# A minibinder against a Paracoccaceae phospholipase D

The target was a phospholipase D from Paracoccaceae, possibly a single domain of the full protein.

Target sequence: MADPVFGVTDAGAALVPDETYGDVARGMIGRARGCCLATLFIVDLDPAGDTDLRVDGLVQEMAAAAWRGVDARLIVGGSRVNGDILDMARLARARARSLGLPCRMVATTEQISNHSKVLVADGVTLLGSHNWSHGALTGQRQDSVAITSAAFAAYQLSRFAAQWATAGAEGFDVPD

The binder was a 73-residue miniprotein.

Starting sequence: GPENITLDQLAEIIEKFKEHLKDDPKGQKILAKAEKKLAKKMKKGSNPLGVVLRLDYKFPNDPKVKEILKEYS

Folding the sequences together gives this model.
Amino acid sequence: MADPVFGVTDAGAALVPDETYGDVARGMIGRARGCCLATLFIVDLDPAGDTDLRVDGLVQEMAAAAWRGVDARLIVGGSRVNGDILDMARLARARARSLGLPCRMVATTEQISNHSKVLVADGVTLLGSHNWSHGALTGQRQDSVAITSAAFAAYQLSRFAAQWATAGAEGFDVPD
Amino acid sequence: GPENITLDQLAEIIEKFKEHLKDDPKGQKILAKAEKKLAKKMKKGSNPLGVVLRLDYKFPNDPKVKEILKEYS
């Protein structure tokens, strides 16, 4: 492992474990005024057992941010070799776009995937193990961290911008 | 919107699609999968949103499909 590429010295850090993620993410999105950018491997809008639409609720919150004039955009992962993951990504993209939330899909071969799980809202970055899935938002053991730092958020914005450009420009948003 | 569609309403939607798509074997295959998913969701009491969204997505250029879905949204 190489040394860290980027670090900060004055960031706030808060652990976001297990089922607390959903409320934290929703709050971050709801408070966003400048940007609300997410890169997620899984956004599962058809989960077994989800009676209260937890995952769709987060997508709707991002769409609401877009309607408020926030720079809100979603990158969903995909897989050209795992049909279930590809189907979930296509569905999430269709839902987001129908709500007015710009969304791109980065589908990769089986040897390369976009496995990131990152939400940036203004100066706060939420990253860790949580997919946007029913299990992650309820009973699974998961860890994410909310990092409050303008510098850290700016670094994450630059990573998002590169991924967004690649997803749109180089055909990672592959047609069905 | 479609997030408010109930399981009973989804059953009604599927029956309307079956009549509309009666001469479309590819459409009938899609509806069969949706019907299996509906049965599982009724058994567990899960929400139908994902099935509704997939039906909309699978028929992107069919105005009658859009009309039926809008009636319930």

The site on the target included an acidic loop running from L45 to L53, with aspartates at D46 and D50. Beside it lay a helical surface where L91 and A94 sat among the charged D87, R90 and R95, with the C-terminal D176 nearby. Every structure and binding effect described here was computed, and none was measured.

In the starting design, K37 and K41 of binder helix 2 formed salt bridges with target D46, and the following loop hydrogen-bonded to the backbone of target G49 and D50. Binder helix 3 laid L49, L53, R54 and Y57 across the site, while binder E3 paired with target R95. Each variant was made from the best design so far, called the working design, and compared with it. Replacements always refer to the binder.

## Helix 3 and the acidic loop

Under S46R, L49I, L53M and R54Y, the interface was predicted to become much weaker. No reliable bound arrangement emerged, so only the old contacts offered clues. Binder R54 had formed salt bridges with target D46 and D87, which a neutral tyrosine could not supply. Binder L49 had rested on target L53 and D56, binder L53 on target L91 and R95, and binder S46 had hydrogen-bonded to target G49. Losing the charge was a plausible cause, but the effects could not be separated, and the starting design was kept.

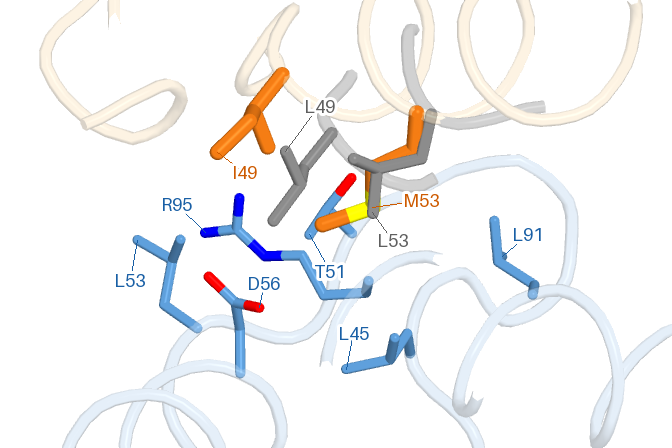
L53M and L49I near target L45, T51, L53, D56, L91 and R95, with old side chains in gray, new ones in orange and target residues in blue. These views use one predicted model apiece and draw its polar contacts as dashes; the description keeps to bonds found in a majority of the models.

The variant with K41R and N47H showed better predicted binding. In helix 2, R41 kept the salt bridge to target D46 and added a hydrogen bond to the backbone of target P47. Arginine's broad guanidinium group can donate hydrogen bonds in several directions, which suits a loop offering both a carboxylate and backbone carbonyls. In the binder's loop, H47 moved the backbone pairing from target D50 to T51 and lay against target D52 as well as L53. Neither replacement could be credited alone, and both entered the working design.

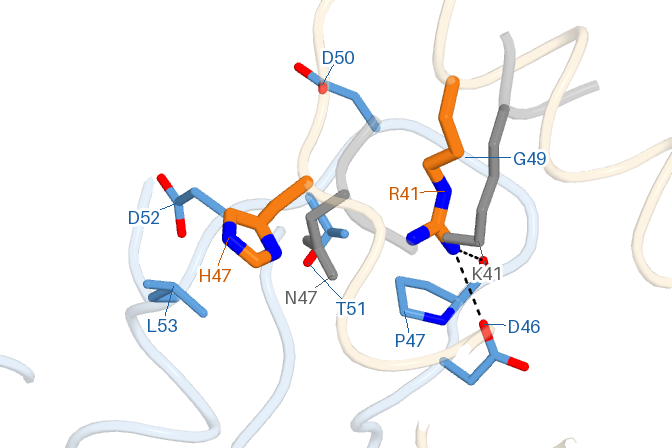
N47H and K41R beside target D46, P47, G49, D50, T51, D52 and L53.

## The edges of the site and helix 1

P60R probably improved binding, according to the prediction. The proline, in the loop after helix 3, had made no lasting contact with the target, whereas the arginine reached target D176 and lay against it. No salt bridge was seen, but a long, positive side chain is a reasonable partner for an acidic chain end, and the added contact may have explained the gain. R60 was carried forward.

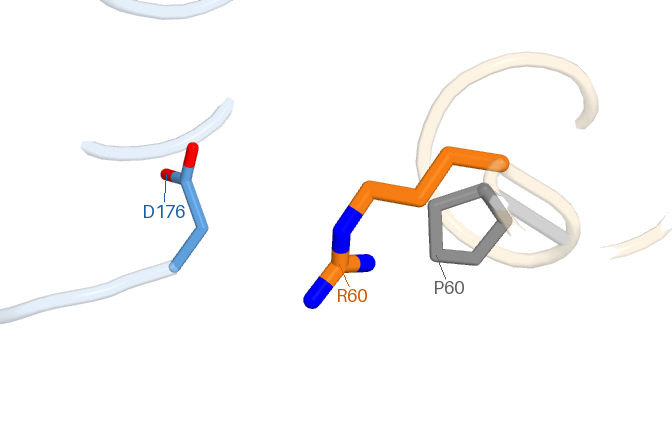
P60R next to target D176.

The binder carrying E3D, K37Q, K58N and R60G was predicted to bind far less well than the working design. The shorter D3 only grazed target R95, where glutamate had made a salt bridge. Q37 rested on target P47 and A48, giving up the lysine's salt bridge and backbone hydrogen bond to target D46, and binder R41 lost its salt bridge to that aspartate too. G60 no longer reached target D176, while N58 lost only a faint touch on target D87. Taking positive charge away from an acidic site seemed a likely contributor, and the variant was set aside.

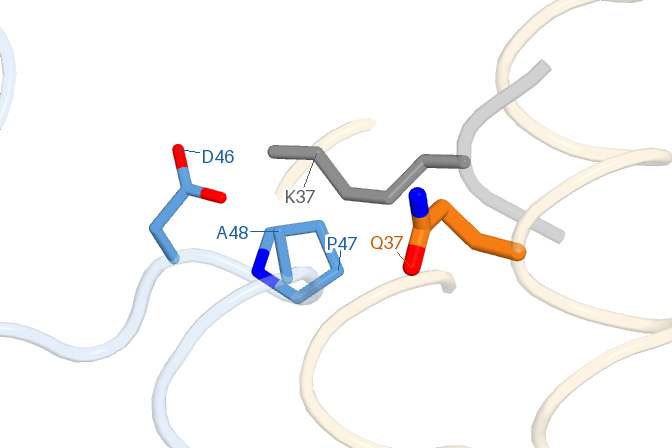
K37Q beside target D46, P47 and A48.

Relative to the working design, F17L made the modelled interaction neither stronger nor weaker. Neither side chain at this helix 1 position made steady contact with the target, and exchanging one hydrophobic residue for another was apparently tolerated. The working design kept F17.

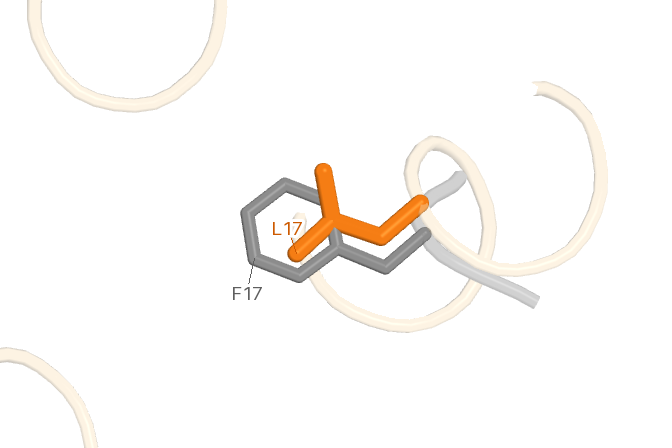
F17L, with no target residue close enough to be drawn.

## Helix 2 and the loop around target D46

Under R41K, the computed interface became much weaker. In the working design, R41 had bridged to target D46 and hydrogen-bonded to the backbone of target P47 and G49; lysine kept only the bond to P47. Nearby, binder K37 and H47 lost their hydrogen bonds to the target backbone. Since the charge was unchanged, this reversal suggested that arginine's reach and spread of hydrogen-bond donors helped hold the whole loop. R41 stayed.

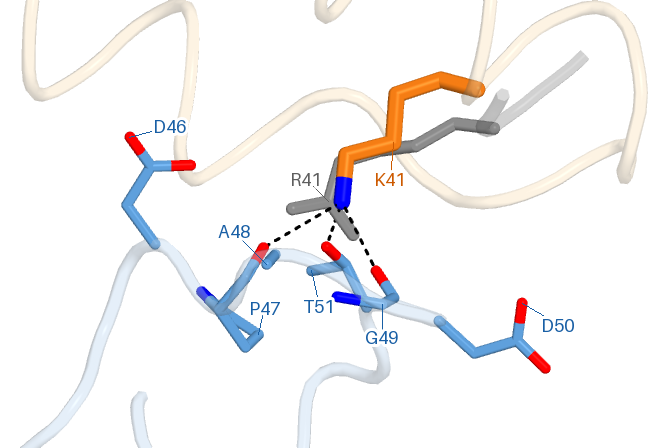
R41K against target D46, P47, A48, G49, D50 and T51.

The variant with R41K, H47P, L49V and R60M showed far poorer predicted binding, and it could not be placed on the target with confidence. It included the lysine that had already proved costly alone. In addition, proline lacks the amide hydrogen and flexibility that may have helped binder H47 pair with target T51, valine offered less reach toward target L53 and D56, and methionine removed the charge beside target D176. None was kept.

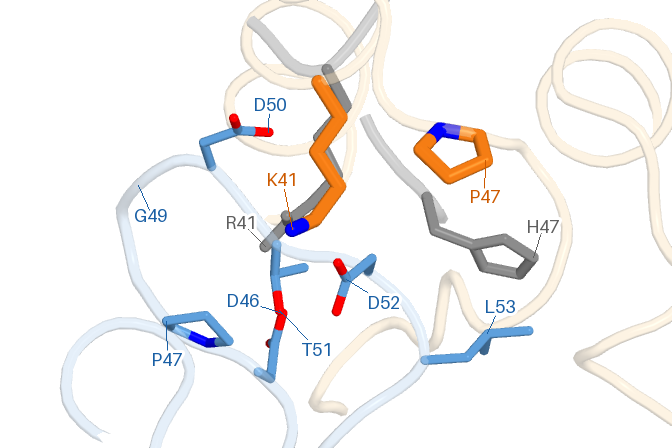
R41K and H47P, with the variant laid onto the earlier design's pose, near target D46, P47, G49, D50, T51, D52 and L53.

K37E with Y57W probably impaired binding severely, by the same kind of prediction. E37 brought a negative charge to a position that had paired with target D46; it lost those contacts and merely brushed target P47 and A48. In helix 3, W57 still covered target R90, A94 and D176 but no longer met L91. Charge repulsion was the more obvious explanation, although the bulkier ring may also have contributed. The working design was unchanged.

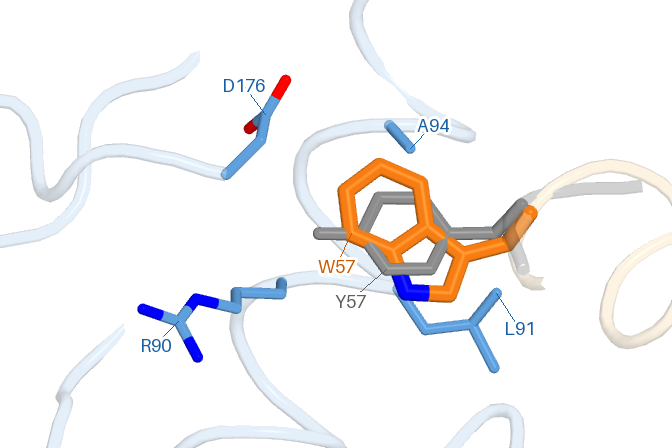
Y57W against target R90, L91, A94 and D176.

## The surface around target R95

The binder carrying L53M alone fell far below the working design in predicted binding. The methionine kept the leucine's contacts with target L45 and R95 and even added L91, so local packing did not explain the loss. Farther away, binder K37 lost its hydrogen bond to the backbone of target D46, and binder R41 shifted its bond from target P47 to D46. The longer, more flexible side chain may have altered how the binder sat. Leucine was retained.

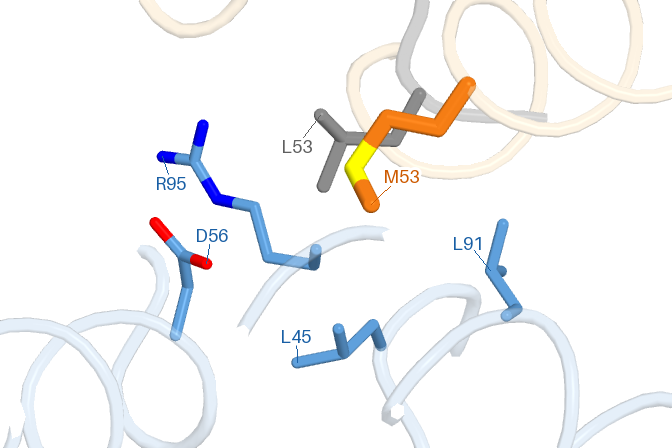
L53M among target L45, D56, L91 and R95.

Relative to the working design, E3K, K37L, S46V and R60A made the predicted interaction much weaker, leaving no dependable model of the complex. K3 put a positive charge where glutamate had paired with target R95. L37 could not bridge to target D46, V46 lacked the hydroxyl available for bonding near target D50 and T51, and A60 was presumably too short to reach target D176. Any of these could have mattered, and all were discarded.

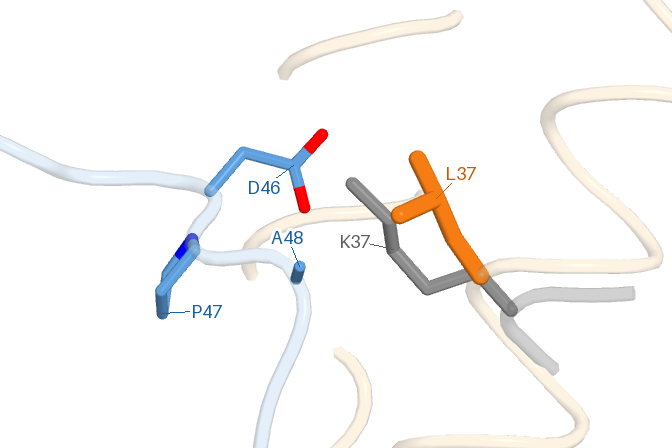
K37L, with the variant laid onto the earlier design's pose, near target D46, P47 and A48.

Under E3V, F17L, S46Q and D56R, the interface was predicted to become stronger. V3 gave up the salt bridge to target R95 and only skimmed that residue and target L53, D56 and Q60. In helix 3, R56 hydrogen-bonded to target S98, where the aspartate had made no steady contact, though it lay near the like charge of target R95. Q46 kept a hydrogen bond to target D50, and L17 remained out of contact.

Elsewhere, binder K44 gained a salt bridge to target D50, while binder R41 lost its bridge to target D46 and came to rest on T51. Binder H47 also lost its backbone pairing with T51. The new polar contacts may have outweighed these losses, but no single replacement could take the credit. All four entered the working design.

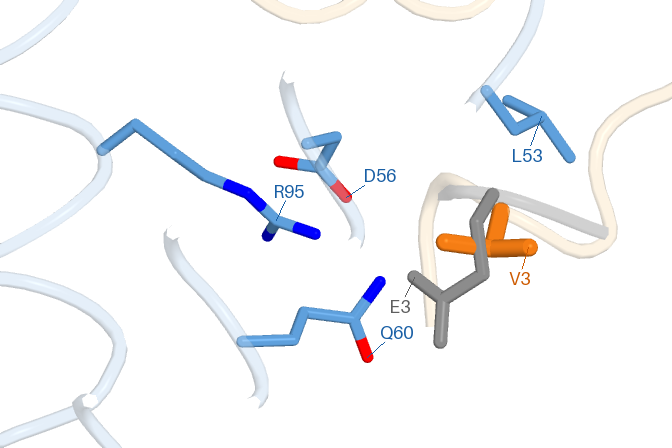
E3V near target L53, D56, Q60 and R95.

## The acidic loop and the patch beside target D176

The variant with K37P, K40E, R41L and R60M showed much poorer predicted binding and had no well-defined position on the target. It stripped positive charge from the face of helix 2 that met the acidic loop, added a glutamate near target A48, and introduced a proline that could distort the helix. Leucine could not reproduce the hydrogen bonds of binder R41 to target P47 and G49, and the arginine beside target D176 was gone too. The working design stood.

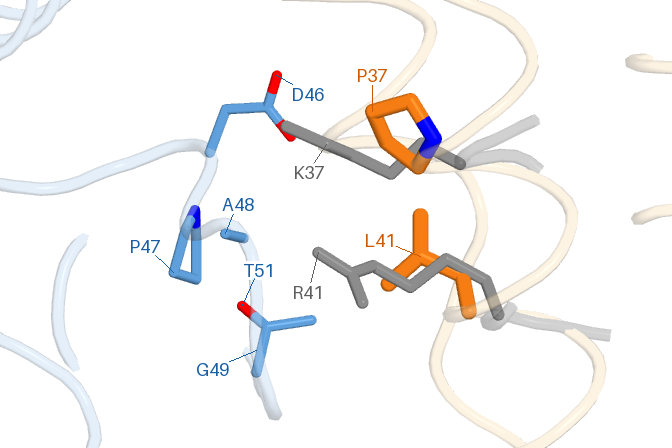
R41L and K37P, with the variant laid onto the earlier design's pose, near target D46, P47, A48, G49 and T51.

Y57F was predicted to impair binding greatly. Binder Y57 had lain on target R90, A94 and D176 and hydrogen-bonded to D176. Phenylalanine still covered R90 and A94 and picked up L91, but lost D176 altogether; binder R41 and Q46 also lost hydrogen bonds to target G49 and D50. Because the two side chains differ only by a hydroxyl, that group was inferred to help anchor the binder. Tyrosine stayed.

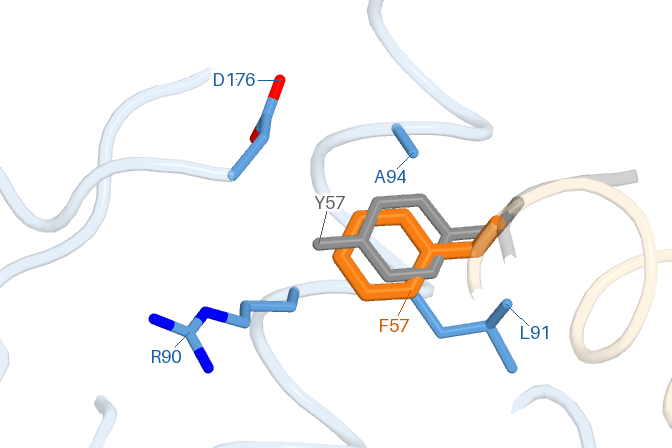
Y57F against target R90, L91, A94 and D176.

The binder carrying H47W and Y57Q greatly underperformed the working design in modelled binding, and its placement was uncertain. Glutamine could still form hydrogen bonds, but lacked the flat ring that had covered target R90 and A94. Tryptophan added considerable bulk where histidine had leaned on target L53. Their separate effects were unknown, and neither was adopted.

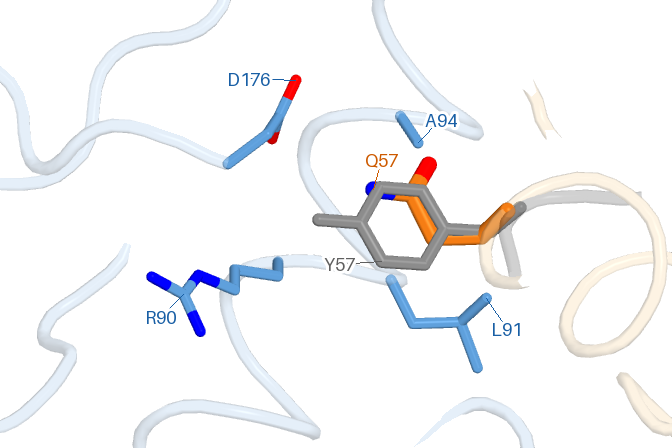
Y57Q, with the variant laid onto the earlier design's pose, near target R90, L91, A94 and D176.

Relative to the working design, H47Y made the predicted interaction weaker. Tyrosine lay on target L53 as histidine had. Binder V51 lost a backbone hydrogen bond to target D46, but binder K37 gained a bond to target P47 and helix 3 picked up some packing, so the contacts gave no clear explanation. H47 was retained.

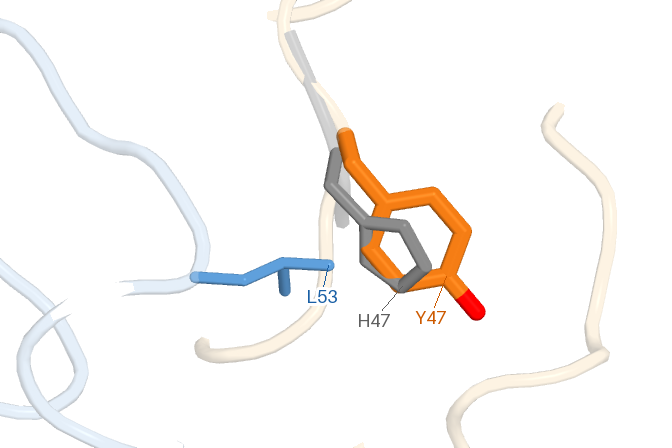
H47Y against target L53.

## The assembled interface

The best design overall carried E3V, F17L, K41R, S46Q, N47H, D56R and P60R. It was predicted to bind far better than the starting design, and its interface was modelled with confidence.

Final sequence: GPVNITLDQLAEIIEKLKEHLKDDPKGQKILAKAEKKLAKRMKKGQHPLGVVLRLRYKFRNDPKVKEILKEYS

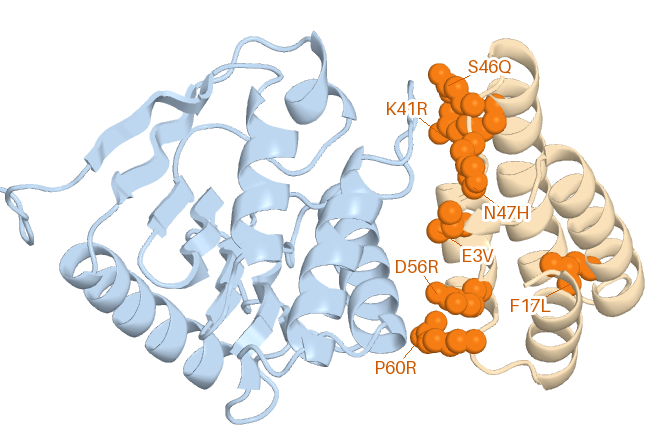
The final complex, with the target in pale blue, the binder in pale orange and the side chains that differ from the start as orange spheres.

## What the target wants from a binder

At the target's acidic loop, the predictions favored positive, hydrogen-bonding side chains. Binder K37 and R54 paired with target D46, binder K44 with target D50, and binder R41 held the backbone of target P47 and G49. The evidence was firmest at position 41, where even lysine was a poor substitute; positions 37 and 54 were changed only alongside others, and 44 never was. In the binder's loop, histidine was preferred to tyrosine at 47, and a polar residue at 46 could reach target D50.

On the helical surface, the predictions favored leucine over methionine at binder position 53, with binder L49 packing alongside on target L53 and D56. Position 57 called for tyrosine, with a ring for target R90 and A94 and a hydroxyl for D176, supported by arginine at binder position 60. Binder R56 was accommodated beside target S98, and a salt bridge from binder position 3 was not essential.

The changes to avoid were those that removed positive charge facing the acidic loop, put acidic residues or proline near it, or gave up the contacts with target D176. Seemingly conservative replacements at binder positions 41, 53 and 57 each carried a large predicted cost.